# Changing a minibinder against an archaeal cyclophilin-like protein

The target is a cyclophilin TM1367-like domain-containing protein from Archaea.

Target sequence: MNVYRVSNVEQLVRVIIDNKQLKVKLLREKNPIVCERFMSILPLEGTALTRNSEIFFIIPHSLGRGKLTNEVKAGDVAYWPMENSISFFYNDSKTQGNVIIFGKIIDGLEQIRGLTGVFTIRVEKIS

Starting binder sequence: SELERLQSLFDTQLEPFREYKRKEYGEEGDGSPEEIDSDPGVKSFIRQPQELARKILEAKRAQ

Predicted complex (target, then binder):
Amino acid sequence: MNVYRVSNVEQLVRVIIDNKQLKVKLLREKNPIVCERFMSILPLEGTALTRNSEIFFIIPHSLGRGKLTNEVKAGDVAYWPMENSISFFYNDSKTQGNVIIFGKIIDGLEQIRGLTGVFTIRVEKIS
Amino acid sequence: SELERLQSLFDTQLEPFREYKRKEYGEEGDGSPEEIDSDPGVKSFIRQPQELARKILEAKRAQ
Repeated sequence: MNVYRVSNVEQLVRVIIDNKQLKVKLLREKNPIVCERFMSILPLEGTALTRNSEIFFIIPHSLGRGKLTNEVKAGDVAYWPMENSISFFYNDSKTQGNVIIFGKIIDGLEQIRGLTGVFTIRVEKIS
Repeated sequence: SELERLQSLFDTQLEPFREYKRKEYGEEGDGSPEEIDSDPGVKSFIRQPQELARKILEAKRAQ
């Protein structure tokens, strides 16, 4: 049994991209190691860029191993093991390279759909 | 556009990091996170794309 009842039942993070806020639910059953590492390194800040149908930023950490895929859906949040980056996908697509899907945008996805450019980004636990 | 050009350059500068990680830790990025994160090569190769990302943000804000 975990001491942190809320974190053990549901892991939620807030993602702030410039003035837009997203709520992301971590998919602990799908990729528990990546989820645990991700929570342990919060809060994060950085500079996010867009590519294809995603917003992404480099993090200064590796998040461990997980289930690799090259197929993503709108709302997926994923880790790129070969670039140490986190992506927020806003369309279904095939990626060039493998990612580990470890989260899902549960609020705010429409705010980022179709964005292009460069933004500040922060990620923090919801408390 | 200038922003598109800088974003393309950013991806090109990230490739040395990808290659270093692949060479040292295999194509799936094997190794404990602590070992990888403390590797001086990992720290060194990731710095350039991070700095470029900041410069791209500064360039956008100057418009």

Every structure and outcome here comes from prediction rather than measurement.

## L3F + E28S

Is L3F + E28S harmful or helpful? Very harmful, by prediction, and the starting design stays. Binder Leu3 rests against target Gly117, while Glu28, in the binder's loop, forms a salt bridge with target Arg65 and touches Leu68. Phenylalanine adds bulk and serine removes a charge, but the candidate cannot be placed reliably on the target, so either could be responsible.

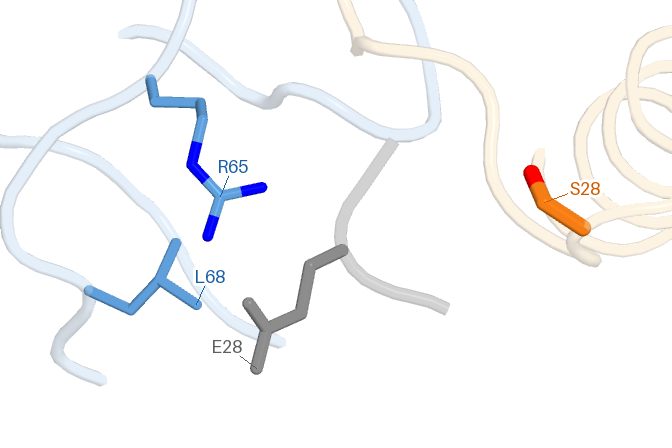
E28S near target Arg65 and Leu68, overlaid on the earlier pose, with the old side chain gray, the new one orange and target residues blue. These views use one predicted model apiece and draw its polar contacts as dashes; some don't hold up in repeat predictions, and the text doesn't count them.

## G41K + K60A

Would you expect G41K + K60A to loosen the binder's hold? No, the predicted hold tightens, and both changes are kept. In the binder's third helix, Ala60 gives up lysine's hydrogen bond to the backbone of target Val118 and only grazes that residue. Position 41 has no lasting target contact before or after. Replacing flexible glycine may steady the helix, but the contacts do not explain the gain.

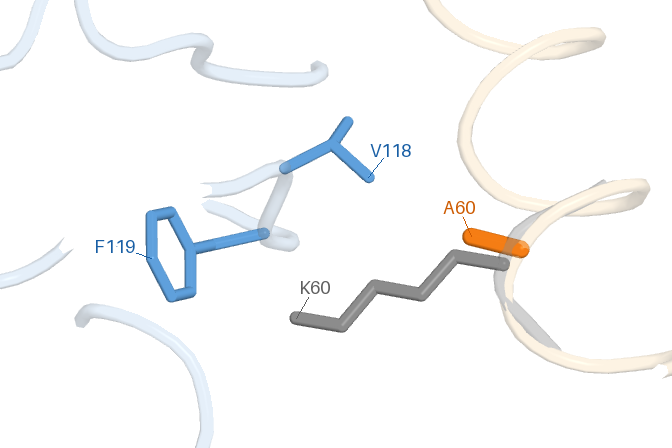
K60A beside target Val118 and Phe119.

## R22K + P33G

If R22K + P33G were built, would it outbind the best design so far? Probably not; it is predicted to fall short and is dropped. Binder Lys22 lies more closely against target Met82, but Gly33 loses most of proline's packing against target Arg37, Ser62 and Gly64. Losing that rigid ring from the second helix plausibly costs more than Lys22 adds, though neither change is tested alone.

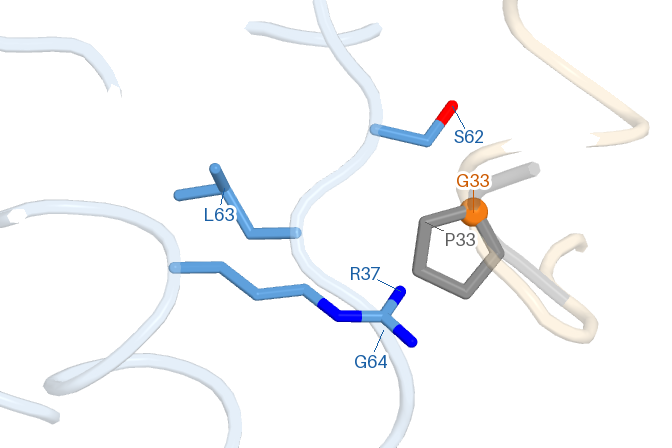
P33G beside target Arg37, Ser62 and Gly64.

## E27D + E28D

Does E27D + E28D help or harm? Neither, according to the prediction, so it is not kept. Both binder loop residues shorten but stay negative. Position 27 still brushes target Met82, while position 28 trades contact with target Leu68 and a hydrogen bond to Asn98 for a salt bridge with Arg65. The exchange appears roughly even.

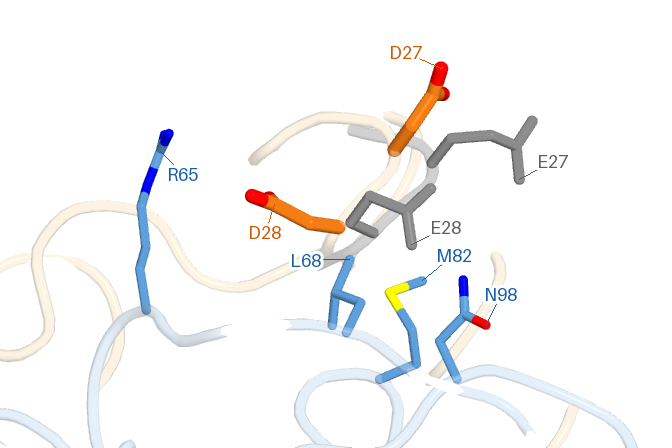
E27D + E28D among target Arg65, Leu68, Met82 and Asn98.

## R22A + E51Y

Should R22A + E51Y weaken the binder's grip? No, the modelled grip strengthens, and both changes carry forward. In the binder's first helix, small, nonpolar Ala22 settles against target Met82, which arginine only skimmed. Binder Leu14, Phe17 and Lys21 gain packing against target Glu83, Met82 and Pro81, respectively, suggesting a closer fit. Binder position 51 makes no steady target contact either way, but an indirect contribution from tyrosine remains possible.

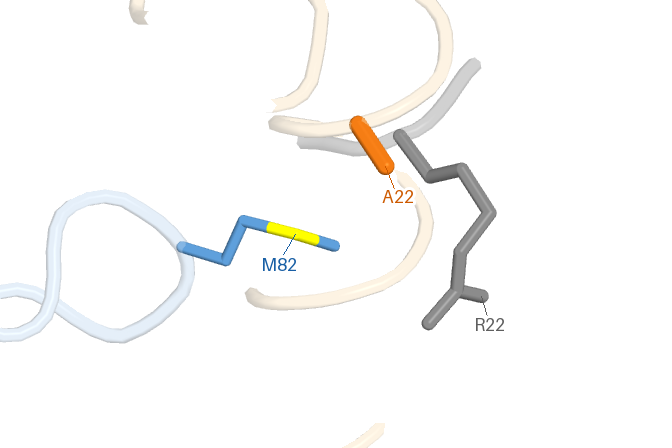
R22A beside target Met82.

## P49L

Would a binder made with P49L beat the best design so far? Most likely, yes: predicted binding improves, and the change is kept. Binder position 49 lies against target Ile58 before and after. Leucine may suit that hydrophobic neighbor better, and it restores a backbone hydrogen-bond donor to the third helix. Elsewhere, binder Glu28 regains its salt bridge with target Arg65, while the first helix loses some packing against target Pro81 and Met82.

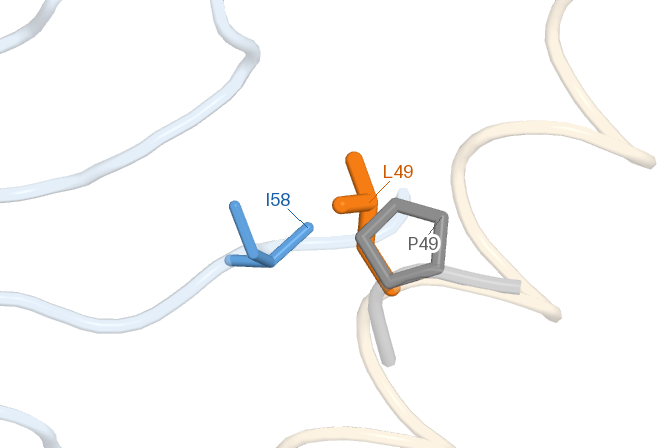
P49L beside target Ile58.

## D30Y + L49Y

Is D30Y + L49Y a gain or a loss? A predicted loss, so it is set aside. Binder Tyr30 lies against target Arg65, Leu68 and Pro81 and hydrogen-bonds to the Gly66 backbone, but the loop's salt bridges to Arg65 disappear. Binder Tyr49 still meets target Ile58, while neighboring Gln50 loses its packing and its hydrogen bond to the Ile58 backbone. The larger ring may crowd this patch, although the effects of the two changes cannot be separated.

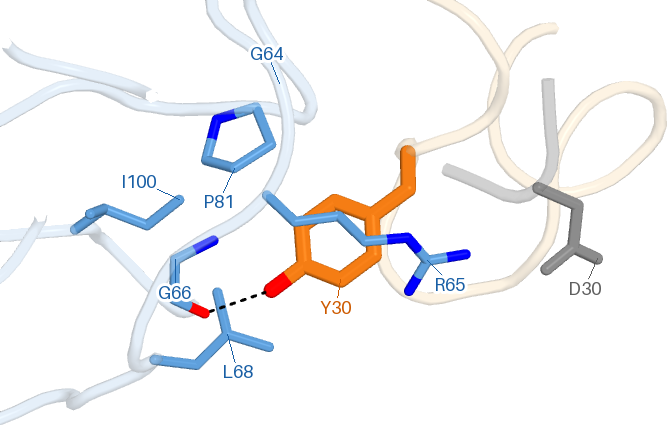
D30Y near target Arg65, Gly66, Leu68 and Pro81, with the old binder overlaid on the new pose.

## D11E

Would you expect D11E to loosen the hold? No, the computed hold is about the same, and Asp11 stays. Neither acid at this position in the binder's first helix makes steady contact with the target, so the extra length presumably has little to act on.

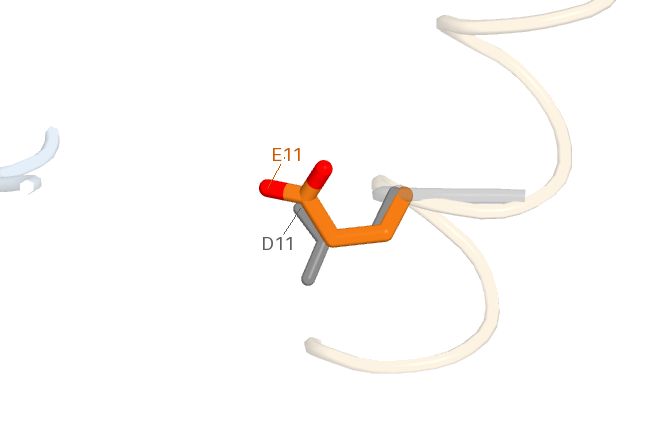
D11E, with no target residue near enough to draw.

## E27L + R54Q

Assuming E27L + R54Q were built, would it bind better than the best design so far? Probably not; it is predicted to fall far short and is discarded. Binder Glu27 only grazes target Leu68 and Met82, and binder Arg54 only grazes target Thr47, yet the candidate has no dependable bound arrangement. Such light contacts do not explain the loss. One or both charges might support the binder's own structure.

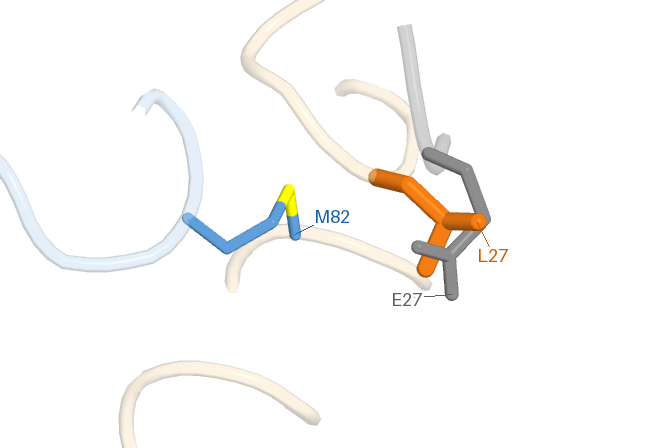
E27L near target Met82, overlaid on the earlier pose.

## D37E

Is D37E harmful or helpful? Neither, the prediction suggests, and Asp37 remains. In the binder's second helix, the longer glutamate forms a salt bridge with target Arg37. It keeps the packing against target His61 and Ser62 and the hydrogen bond to the Ser62 backbone, but loses the bond to that serine's side chain. One polar interaction seems to offset the other.

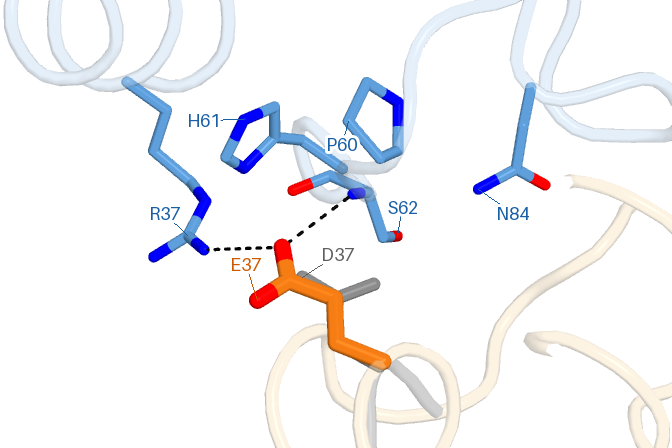
D37E beside target Arg37, His61 and Ser62.

## E27D + I56M

Might E27D + I56M slacken the binder's grip? No, the modelled grip is essentially unchanged, and the pair is not adopted. Binder Met56 covers target Leu49 and Val118 as isoleucine does, suggesting that this patch accepts either hydrophobic shape. Binder Asp27 preserves the negative charge and the faint contact with target Met82.

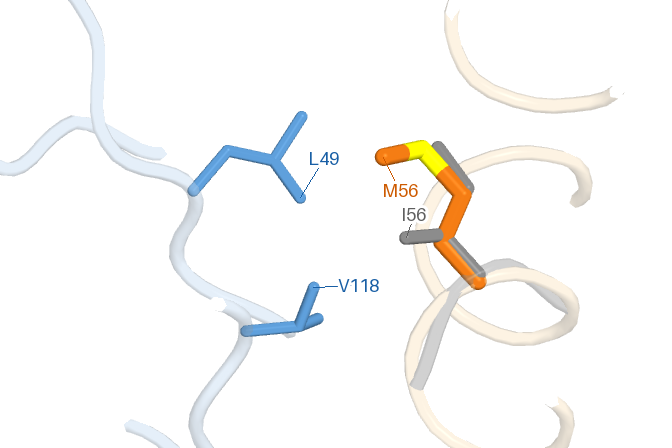
I56M beside target Leu49 and Val118.

## K23R

Would K23R, once built, outdo the best design so far? Probably not; the two are predicted to be about even, so Lys23 stays. This binder position remains positive and without a steady target partner. Binder Glu28 shifts from its salt bridge with target Arg65 to contact with Leu68, at no evident net cost.

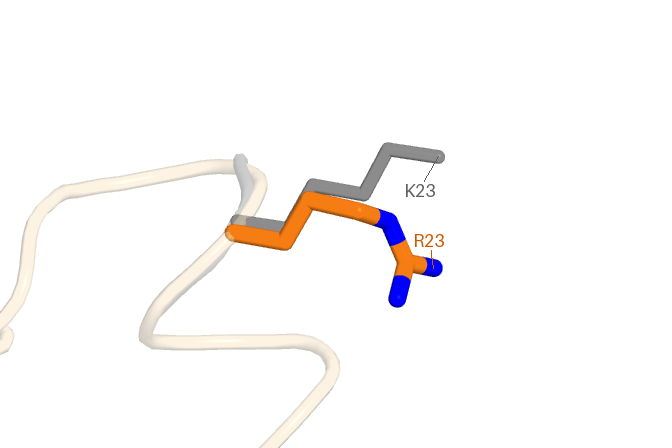
K23R, with no target residue close enough to show.

## L14F + R54Y

Does L14F + R54Y hurt or help? It hurts predicted binding badly and is dropped. Binder Leu14 rests against target Glu83, and binder Arg54 lightly touches target Thr47. With aromatic rings at both positions, no convincing complex emerges. Phenylalanine may crowd the first helix's contact, or losing Arg54 may matter, since it is also replaced in E27L + R54Q.

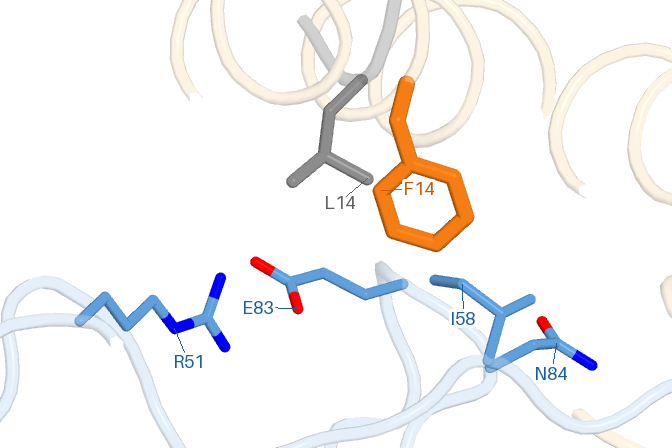
L14F near target Arg51, Ile58, Glu83 and Asn84, overlaid on the earlier pose.

## A22R + K41G

Would you expect A22R + K41G to loosen the hold? Yes, the predicted hold loosens greatly, with no reliable placement on the target, so Ala22 and Lys41 stay. Binder Arg22 returns a long, charged side chain beside target Met82, and Gly41 may make the third helix more flexible. Both residues occur in the starting design, which does form a modelled complex, so their cost seems to depend on the surrounding sequence.

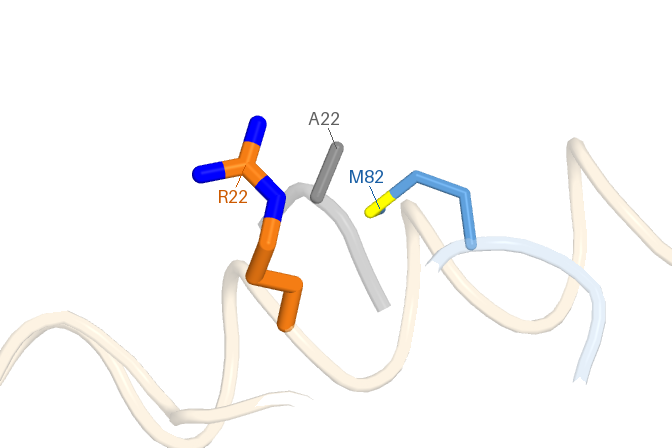
A22R near target Met82, overlaid on the earlier pose.

## E27W + L49F

If E27W + L49F were made, would it surpass the best design so far? Probably not; its computed binding is far worse, and it is rejected. Tryptophan replaces a binder loop charge that only skims target Leu68 and Met82, while phenylalanine replaces the leucine against target Ile58. No trustworthy pose shows the new contacts. The result echoes the candidates containing E27L and L49Y, so both changes are suspect.

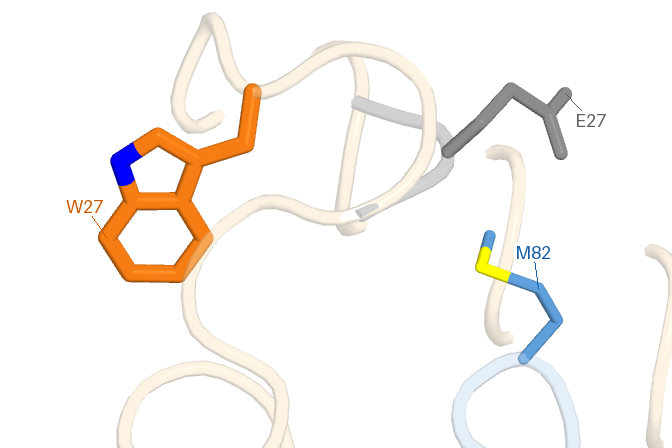
E27W near target Met82, overlaid on the earlier pose.

## E28L + D30Q

Is E28L + D30Q a help or a hindrance? Neither, by prediction, and the acids are retained. Both binder positions lose their salt bridges with target Arg65 and now scarcely reach it. These bridges therefore seem dispensable, perhaps because water competes for exposed charges. That shifts suspicion toward L3F and L49Y in the earlier pairs, without proving either responsible.

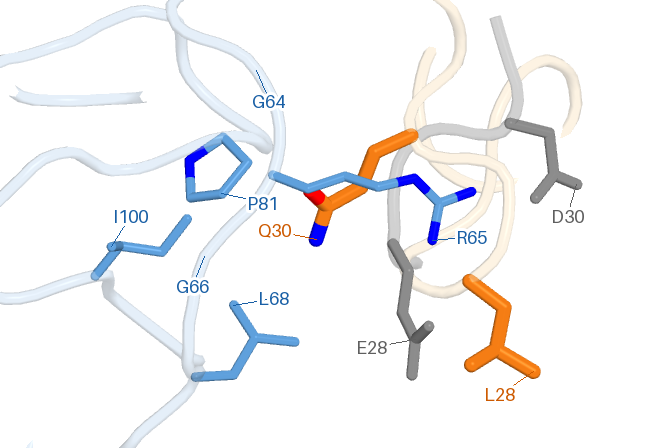
E28L + D30Q near target Arg65, Leu68 and Pro81.

## E27I + L57F

Should E27I + L57F weaken the binder's hold? Yes, the expected hold is much weaker, and neither change is kept. Binder Leu57 nestles against target Thr47, Val118 and Phe119, where a rigid ring may not fit. Isoleucine also puts a hydrophobic residue at binder position 27 once again. The candidate cannot be positioned with confidence, leaving both explanations open.

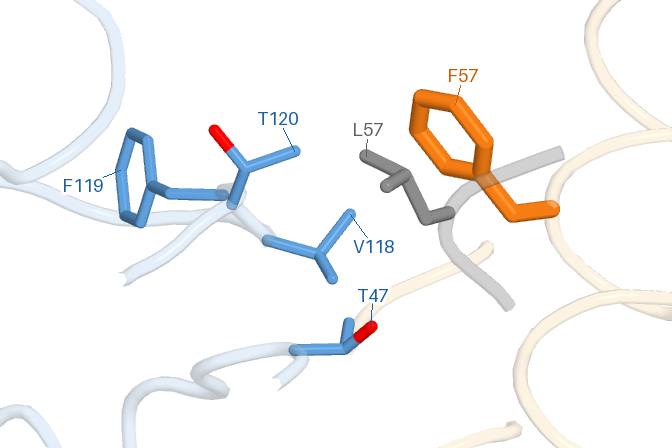
L57F near target Thr47, Val118 and Phe119, overlaid on the earlier pose.

## R22A + G41K + P49L + E51Y + K60A

The best design overall is the one reached with P49L, carrying R22A + G41K + P49L + E51Y + K60A. Its interface is modelled with confidence, and it is predicted to bind far better than the starting design.

Final binder sequence: SELERLQSLFDTQLEPFREYKAKEYGEEGDGSPEEIDSDPKVKSFIRQLQYLARKILEAARAQ

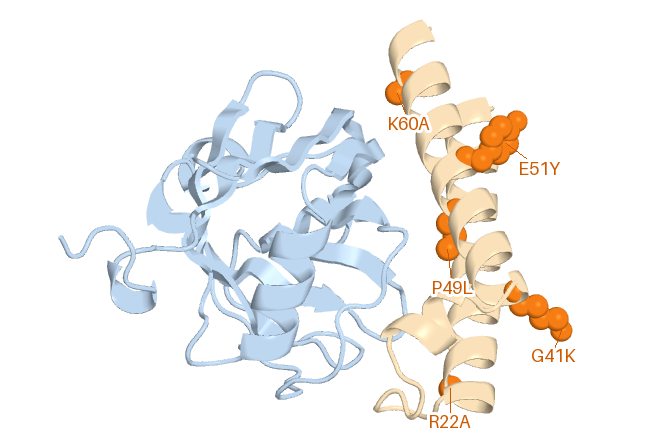
The final complex, with the target pale blue, the binder pale orange and the side chains that differ from the start as orange spheres.

The predictions favor a binder that covers the target's nonpolar strand residues with hydrophobic side chains. Binder Phe10 meets target Leu49, Phe56 and Ile58. Binder Ile46 and Leu49 also lie against Ile58, whose backbone forms a hydrogen bond with binder Gln50. Further along, binder Ala53, Ile56 and Leu57 together cover target Thr47, Leu49, Val118 and Phe119. Leucine in place of proline at binder position 49 is the only improvement isolated as a single change.

Polar contacts surround this core. Binder Arg18 pairs with target Glu83, and binder Lys21 hydrogen-bonds to target Asn84 and the Pro81 backbone, with binder Leu14 and Phe17 packed alongside. Binder Glu34 and Arg61 pair with target Arg37 and Asp18, respectively. Near target Ser62, the predictions favor keeping binder Pro33 and accept either acid at position 37. They also tolerate methionine at binder position 56 and the loss of the salt bridges to target Arg65.

The predictions favor keeping binder Ala22 and Lys41 together, Arg54, and an acid at position 27, even though these touch the target lightly or not at all. They argue against hydrophobic residues at binder position 27 and aromatic rings in place of the leucines at 3, 14, 49 and 57, although each of these cautions rests on paired changes.